# Mutating a minibinder against an Eisenbergiella cupin

Target, a cupin from Eisenbergiella: MKELQIYEIKKPGFHQAVIFESWKVSVFNSAPIWKEENISYLQKHIFSDEVFVLLYGECILLLSGEEEPGNIYGVKLEKGKVYNVPKGMWHSHVLGDNTKILVVENQDTVPENSPKIPFPCRLELKTLEYRDR

Starting binder, 73 residues: DFDDEDDDAPVSDPAFILAVIQAQMALGDAAELFGNQLDDEVVDEILELLGKGPRRISRREYRRIKALLAMLQ

Co-folded model of the target and the binder:
């Protein structure tokens, strides 16, 4: 007998909620590691996109569209919009307090396919270039 | 015998700061590889220790982070 599966994730940080065949849905809650002062690396997923939907709170996506991460810019997420980070795009994220984000991605977002690199310098949100995309 | 009391002070050595950042990246790798199979209490302690930022982590805290990361395997 099948029943509706319900997941409510309140723990800080990134947690997978539903994993099925090729895709997974995760909940991304505020945690100290995702505050401005703790952002220390970028990553990319070389085979698949990653979708972010702000449920509440505040989030800035940190993005670099170049093959080598260079000029990093920010996009402030807005409720009601779906943000898709294309495969191969360098990104990170700054989460405000009391923030929850829905994340959708493929199961192939494993470390082998998801290079990480240290930031060349300390992130400063007040001097960051902001864009709509 | 010498005293290691400096183990609790923040470390400004760039090589040490890079090591802390590498620990952050290792936690990211573990989360991607194992997901919800990770021990929540272990992950929560790592996140609390890392929450100060890589430039404010002591040698004692770093050793604890490394020990906790080893438990996630």
């Amino acid at each position: 007998m099948k029943e509706l599966q319900i997941y409510e994730i309140k723990k800080p940080g990134f947690h997978q909620a539903v994993i099925f065949e090729s895709w997974k849905v995760s909940v991304f809650n505020s945690a100290p590691i995702w505050k401005e002062e703790n952002i220390s690396y970028l990553q990319k997923h070389i085979f698949s996109d990653e979708v972010f939907v702000l449920l509440y709170g505040e989030c800035i996506l940190l993005l670099s569209g170049e093959e080598e991460p260079g000029n990093i810019y920010g996009v402030k997420l807005e409720k009601g919009k779906v943000y898709n980070v294309p495969k191969g795009m360098w990104h990170s994220h700054v989460l405000g307090d009391n923030t929850k984000i829905l994340v959708v991605e493929n199961q192939d977002t494993v470390p082998e396919n998801s290079p990480k690199i240290p930031f060349p310098c300390r992130l400063e949100l007040k001097t960051l270039e902001y864009r709509d995309r | 015998d010498f005293d290691d009391e400096d183990d609790d002070a923040p470390v400004s050595d760039p090589a040490f700061i890079l090591a802390v950042i590498q620990a952050q990246m290792a936690l990211g790798d573990a989360a991607e590889l194992f997901g919800n199979q990770l021990d929540d209490e272990v992950v929560d302690e790592i996140l609390e220790l890392l929450g100060k930022g890589p430039r404010r982590i002591s040698r004692r805290e770093y050793r604890r982070i490394k020990a906790l990361l080893a438990m996630l395997q």

The binder's first helix lies against target Ser40, Tyr41, Gln43, Pro111, Lys116 and Pro118. Its second helix reaches target Lys11 and Ile33, while its loops meet target Gln16, Asn38 and Arg122. All structures and binding effects here are computed, not measured, and may be mistaken.

## M25F, G28D and G51A

What happens when M25F, G28D and G51A enter the starting design?

Predicted binding is far weaker, and the mutant cannot be placed reliably on the target. Binder Met25 originally rests on target Tyr41, Lys116 and Pro118, Gly28 grazes the first two, and the Gly51 backbone hydrogen-bonds to target Asn38. Larger residues may crowd these spots, but no single mutation can be blamed.

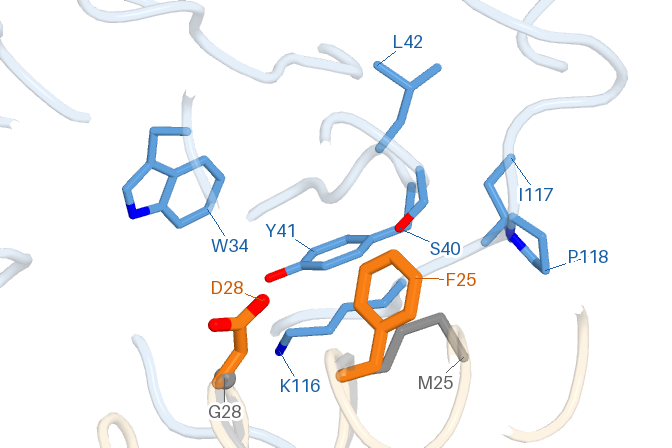
M25F and G28D overlaid on the earlier pose near target Tyr41, Lys116 and Pro118, with old side chains gray, new ones orange and target residues blue. In every panel, a dashed line is a polar contact in that particular model; the text counts only contacts that most of the models share.

## D29S

How does the starting design respond to D29S?

It binds far more weakly in the prediction, with no dependable pose. Binder Asp29 packs against target Pro111 and forms a salt bridge with Lys116. Neutral serine cannot form that bridge, which suggests the charge matters.

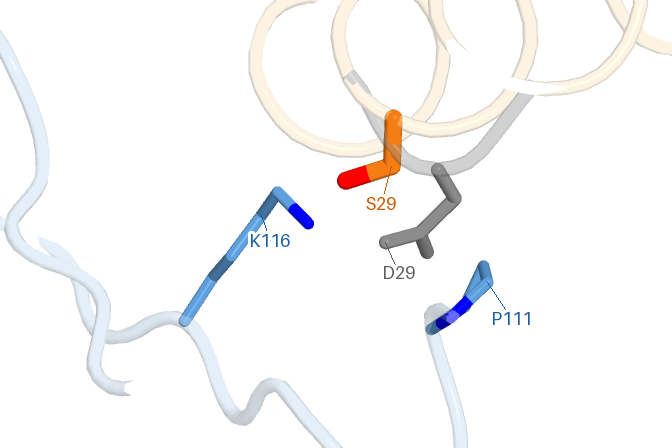
D29S overlaid on the earlier pose beside target Pro111 and Lys116.

## I21L, E32L and D40F

What do I21L, E32L and D40F do together?

They make predicted binding much weaker than the start's and leave the pose uncertain. Binder Ile21 originally touches target Ser40 and Pro118, while Glu32 and Asp40 pair with target Lys116 and Lys11, respectively. Hydrophobic replacements for both acids remove those salt bridges, a plausible cost.

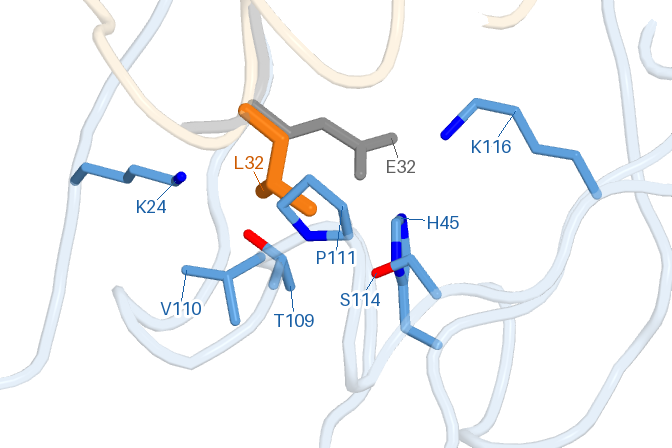
E32L overlaid on the earlier pose near target Pro111 and Lys116.

## P54I

What follows from P54I in a binder loop?

Predicted binding is far stronger, making this the best design so far. Binder Pro54 only brushes target Glu37, Asn38 and Ser40, whereas Ile54 hydrogen-bonds to Asn38 through its backbone. Unlike proline, isoleucine has a backbone NH to donate and allows more backbone shapes, either of which could explain the gain. P54I is carried forward.

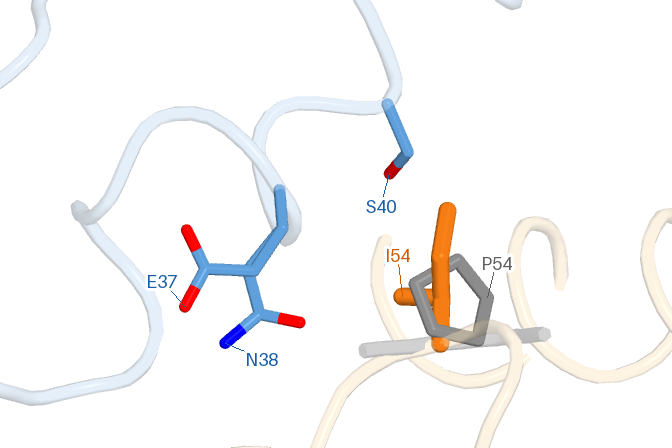
P54I beside target Glu37, Asn38 and Ser40.

## D7P, D29S and E32Q

How does the P54I design fare with D7P, D29S and E32Q added?

Its modelled binding becomes far weaker. Binder position 7 makes no lasting target contact before or after. Binder Ser29 and Gln32 both hydrogen-bond to target Lys116, replacing the acids' salt bridges. That lysine seems to need a negative partner, although an effect of the proline cannot be excluded.

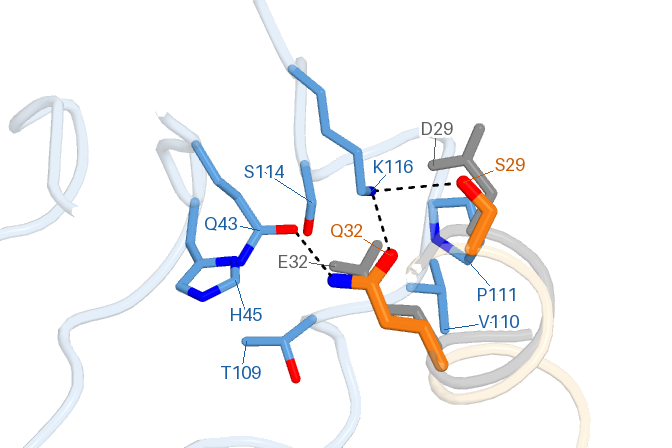
E32Q and D29S near target Gln43, Pro111 and Lys116.

## D29M, D40W and R55D

What is the effect of D29M, D40W and R55D?

Far weaker binding is predicted, without a trustworthy pose. Binder Arg55 sits near target Arg122, so an acid there could relieve repulsion. However, Met29 gives up the salt bridge to target Lys116, and Trp40 adds bulk where Asp40 now only skims target Lys11. Those changes may outweigh any relief.

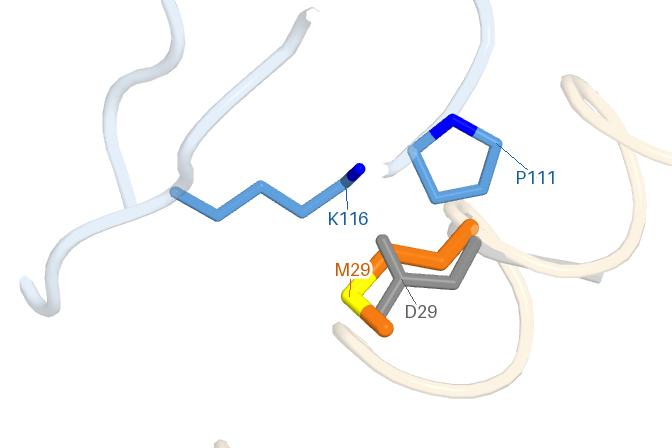
D29M overlaid on the earlier pose beside target Pro111 and Lys116.

## Q24S

Does Q24S change anything?

Yes, predicted binding is weaker. In the best design so far, binder Gln24 hydrogen-bonds to target Ser40 and the Asn38 backbone, and leans on Tyr41. Ser24 makes only glancing contact. Although also polar, it appears too short to span the gap.

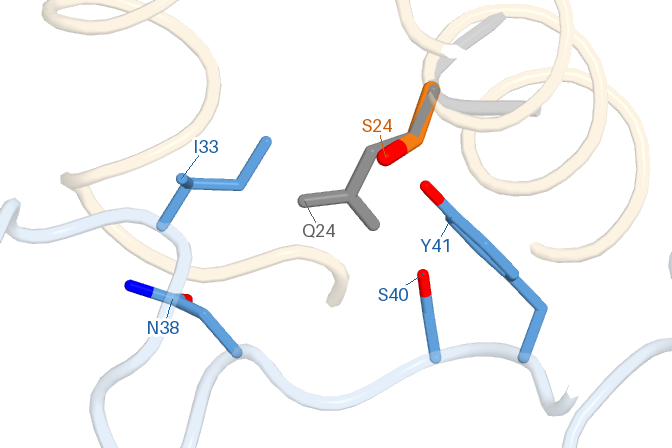
Q24S among target Ile33, Asn38, Ser40 and Tyr41.

## G28S

What does G28S do in the first helix?

It leaves predicted binding about the same and is not kept. Binder Ser28 packs against target Lys116, which glycine hardly reaches, and binder Gln24 and Leu50 gain contact with target Ile33. A small side chain seems to fit here without offering a clear benefit.

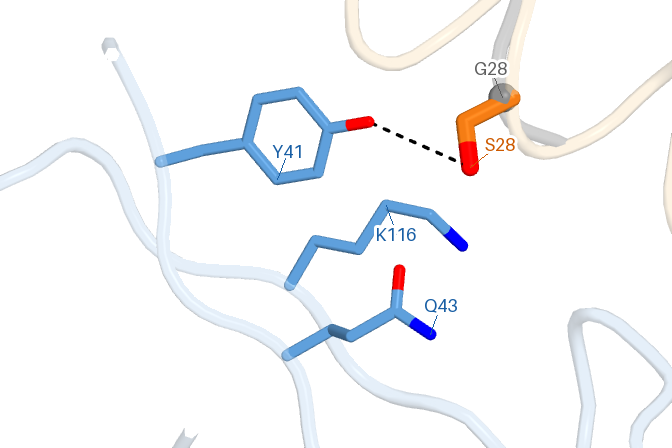
G28S beside target Tyr41, Gln43 and Lys116.

## G35Q, D44E and L47M

How does a mutant with G35Q, D44E and L47M compare?

Computed binding is much weaker, and its placement is unresolved. Beforehand, binder Gly35 grazes target Gln16, Asp44 forms a salt bridge with target Lys11, and Leu47 touches target Ile33. The loop may need glycine's flexibility, or the longer acid may fit poorly, but the contacts do not settle it.

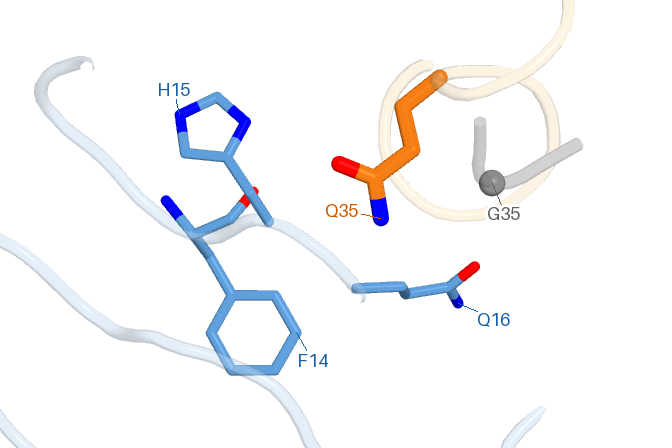
G35Q overlaid on the earlier pose near target Phe14, His15 and Gln16.

## M25Q, E32I and D44Q

What comes of combining M25Q, E32I and D44Q?

The mutant is predicted to bind far more weakly, in no reliable orientation. Binder Gln25 puts a polar amide where methionine suits the rings of target Tyr41 and Pro118. The other mutations remove salt bridges to target Lys116 and Lys11, so both packing and charge may suffer.

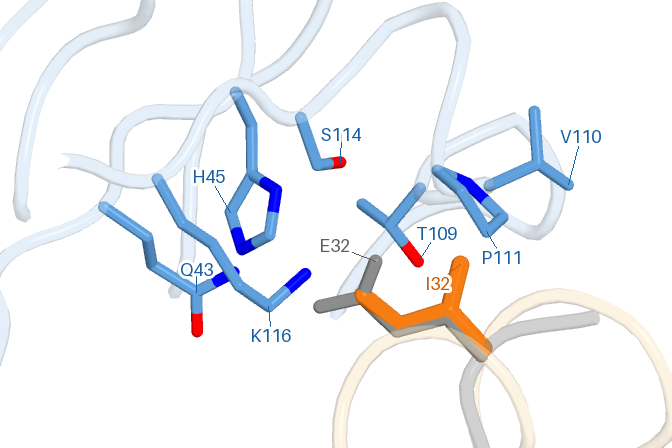
E32I overlaid on the earlier pose near target Gln43, Pro111 and Lys116.

## Q24V, D29E and G51I

Where do Q24V, D29E and G51I lead?

They give far weaker predicted binding and an uncertain complex. Valine cannot reproduce binder Gln24's side-chain hydrogen bonds, and Glu29 keeps the charge facing target Lys116 but alters its reach. Isoleucine may also distort the loop where binder Gly51 meets target Asn38. Any of these could contribute.

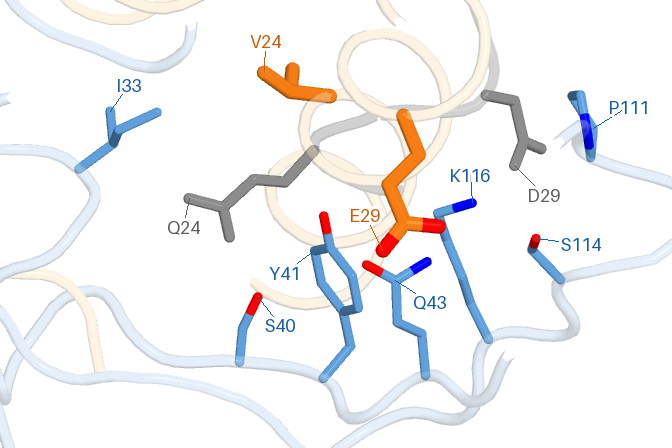
Q24V and D29E overlaid on the earlier pose near target Ser40, Tyr41 and Lys116.

## M25D, E32Q and R55W

How do M25D, E32Q and R55W affect the design?

Modelled binding is far weaker, and no convincing pose emerges. The mutations remove binder Glu32's salt bridge to target Lys116 and put a large ring near target Arg122. Binder Asp25 also replaces methionine's hydrophobic packing with a short, charged group, a likely but unisolated cause.

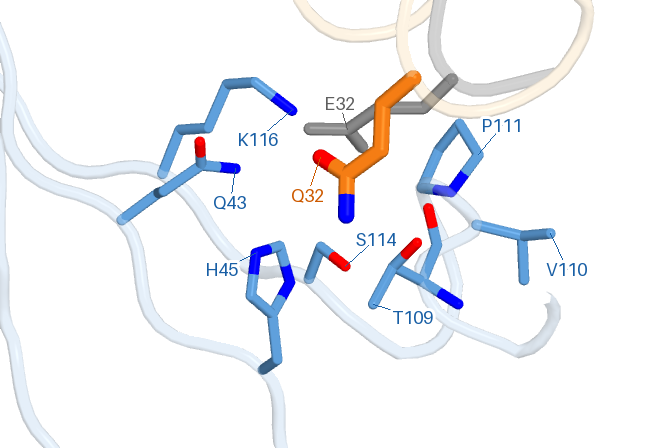
E32Q overlaid on the earlier pose near target Gln43, Pro111 and Lys116.

## E32Q

What does E32Q do alone?

Predicted binding is essentially unchanged, so the P54I design stays. Binder Gln32 keeps the contacts with target Gln43 and Pro111, adds Val110, and trades the Lys116 salt bridge for a hydrogen bond. This charge appears dispensable while binder Asp29 remains, so the earlier losses with E32Q probably involve the accompanying mutations.

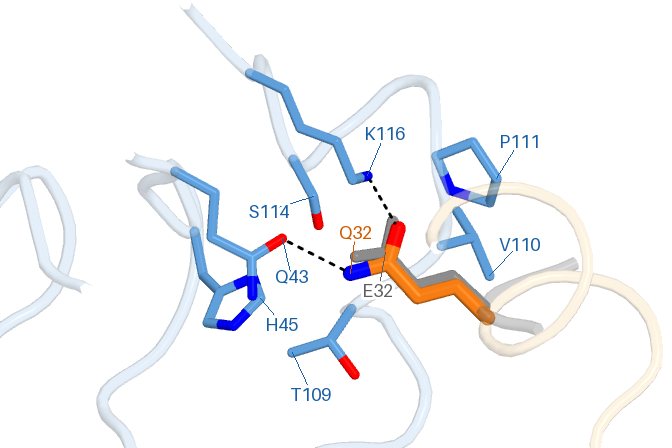
E32Q beside target Gln43, Val110, Pro111 and Lys116.

## I21T, E32Q and L47M

What if I21T, E32Q and L47M come together?

Predicted binding is stronger, and all three join P54I in the best design so far. Binder Thr21 retains isoleucine's contacts with target Ser40 and Pro118, and Gln32 behaves as it does alone. Binder Met47 reaches target Pro12 as well as Ile33. Elsewhere, binder Met25, Asp40 and Asn36 gain packing against target Ile117, Lys11 and Gln16, respectively.

Methionine's longer reach may help, but its share is not isolated, and L47M also appears in the unsuccessful mutant with G35Q and D44E.

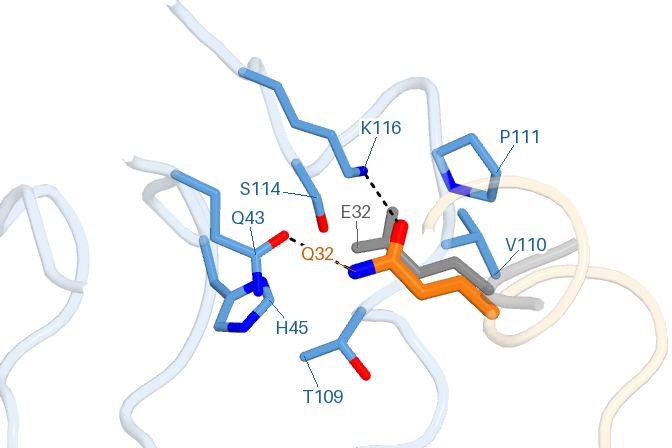
E32Q with target Gln43, Val110, Pro111 and Lys116.

## Q24S, Q32Y and R55W

How does this design take Q24S, Q32Y and R55W?

Its computed binding is far weaker. Binder Ser24 again loses glutamine's hydrogen bonds. Tyr32 abandons target Gln43 and Lys116, bonding instead to target Lys24 and the Gln107 backbone, while binder Trp55 still touches target Arg122. Binder Asn36 and Ile54 lose their hydrogen bonds to target Gln16 and Asn38, suggesting a shift across the interface.

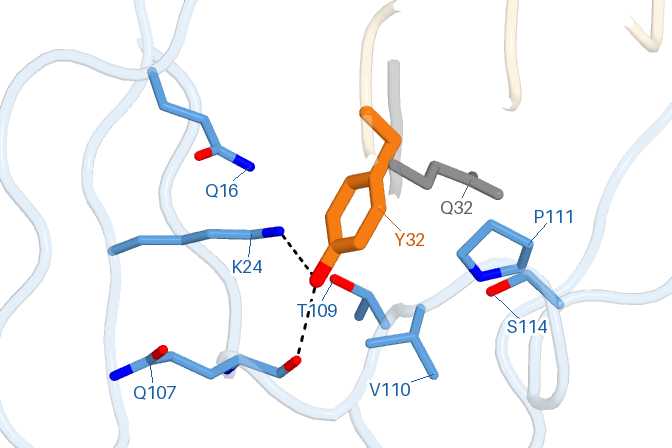
Q32Y near target Lys24, Gln107, Thr109, Val110 and Pro111.

## L27F

What difference does L27F make?

Predicted binding stays about level, and the mutation is dropped. Binder Phe27, like leucine, scarcely reaches target Ile33, so the ring apparently finds little to rest on. Binder Met25 and Asp40 lose packing against target Ile117 and Lys11 without an evident penalty.

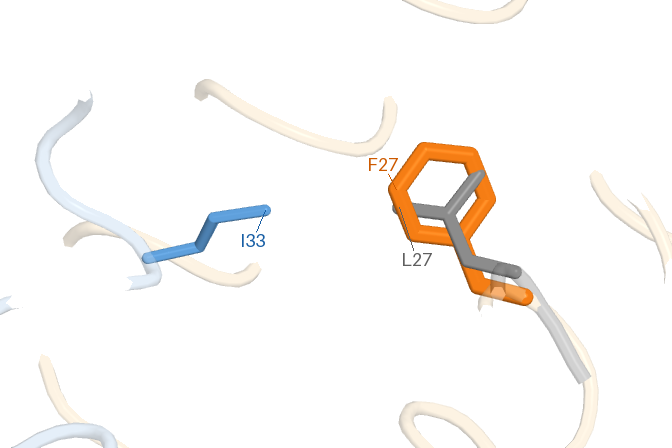
L27F beside target Ile33.

## What the target wants from a binder

The best design overall carries I21T, E32Q, L47M and P54I. Its interface is confidently modelled, and its predicted binding is far stronger than the start's.

Final binder: DFDDEDDDAPVSDPAFILAVTQAQMALGDAAQLFGNQLDDEVVDEIMELLGKGIRRISRREYRRIKALLAMLQ

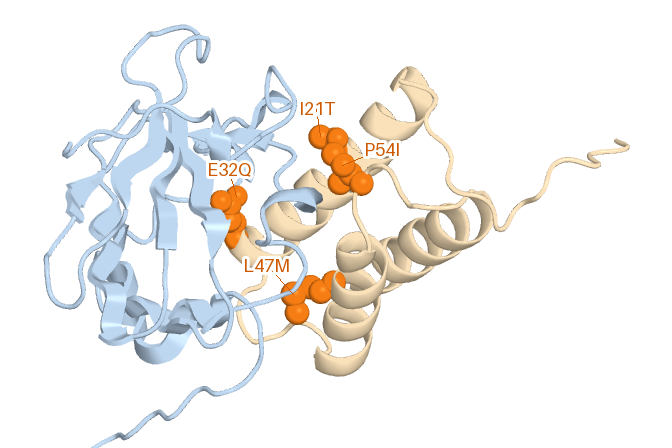
The final complex, with the target pale blue, the binder pale orange and side chains that differ from the start as orange spheres.

On the binder's first helix, the predictions favor a long polar Gln24 reaching target Asn38 and Ser40, and a negative Asp29 facing target Lys116. In the loop, they favor isoleucine over proline at 54, with backbone hydrogen bonds from positions 51, 53 and 54 to target Asn38. Position 32 accepts glutamate or glutamine, both of which engage target Gln43 and Lys116.

Less certainly, because the evidence comes from combined mutations, they favor a flexible hydrophobic Met25 against target Tyr41 and Pro118, threonine at 21, and Met47 against target Pro12 and Ile33. The same caution applies to keeping acids at binder positions 40 and 44 near target Lys11, and loop glycines at 35 and 51.

The predictions argue most directly against shortening binder Gln24 or neutralizing Asp29, and more tentatively against polar or aromatic residues at 25 and hydrophobic or aromatic ones at 32.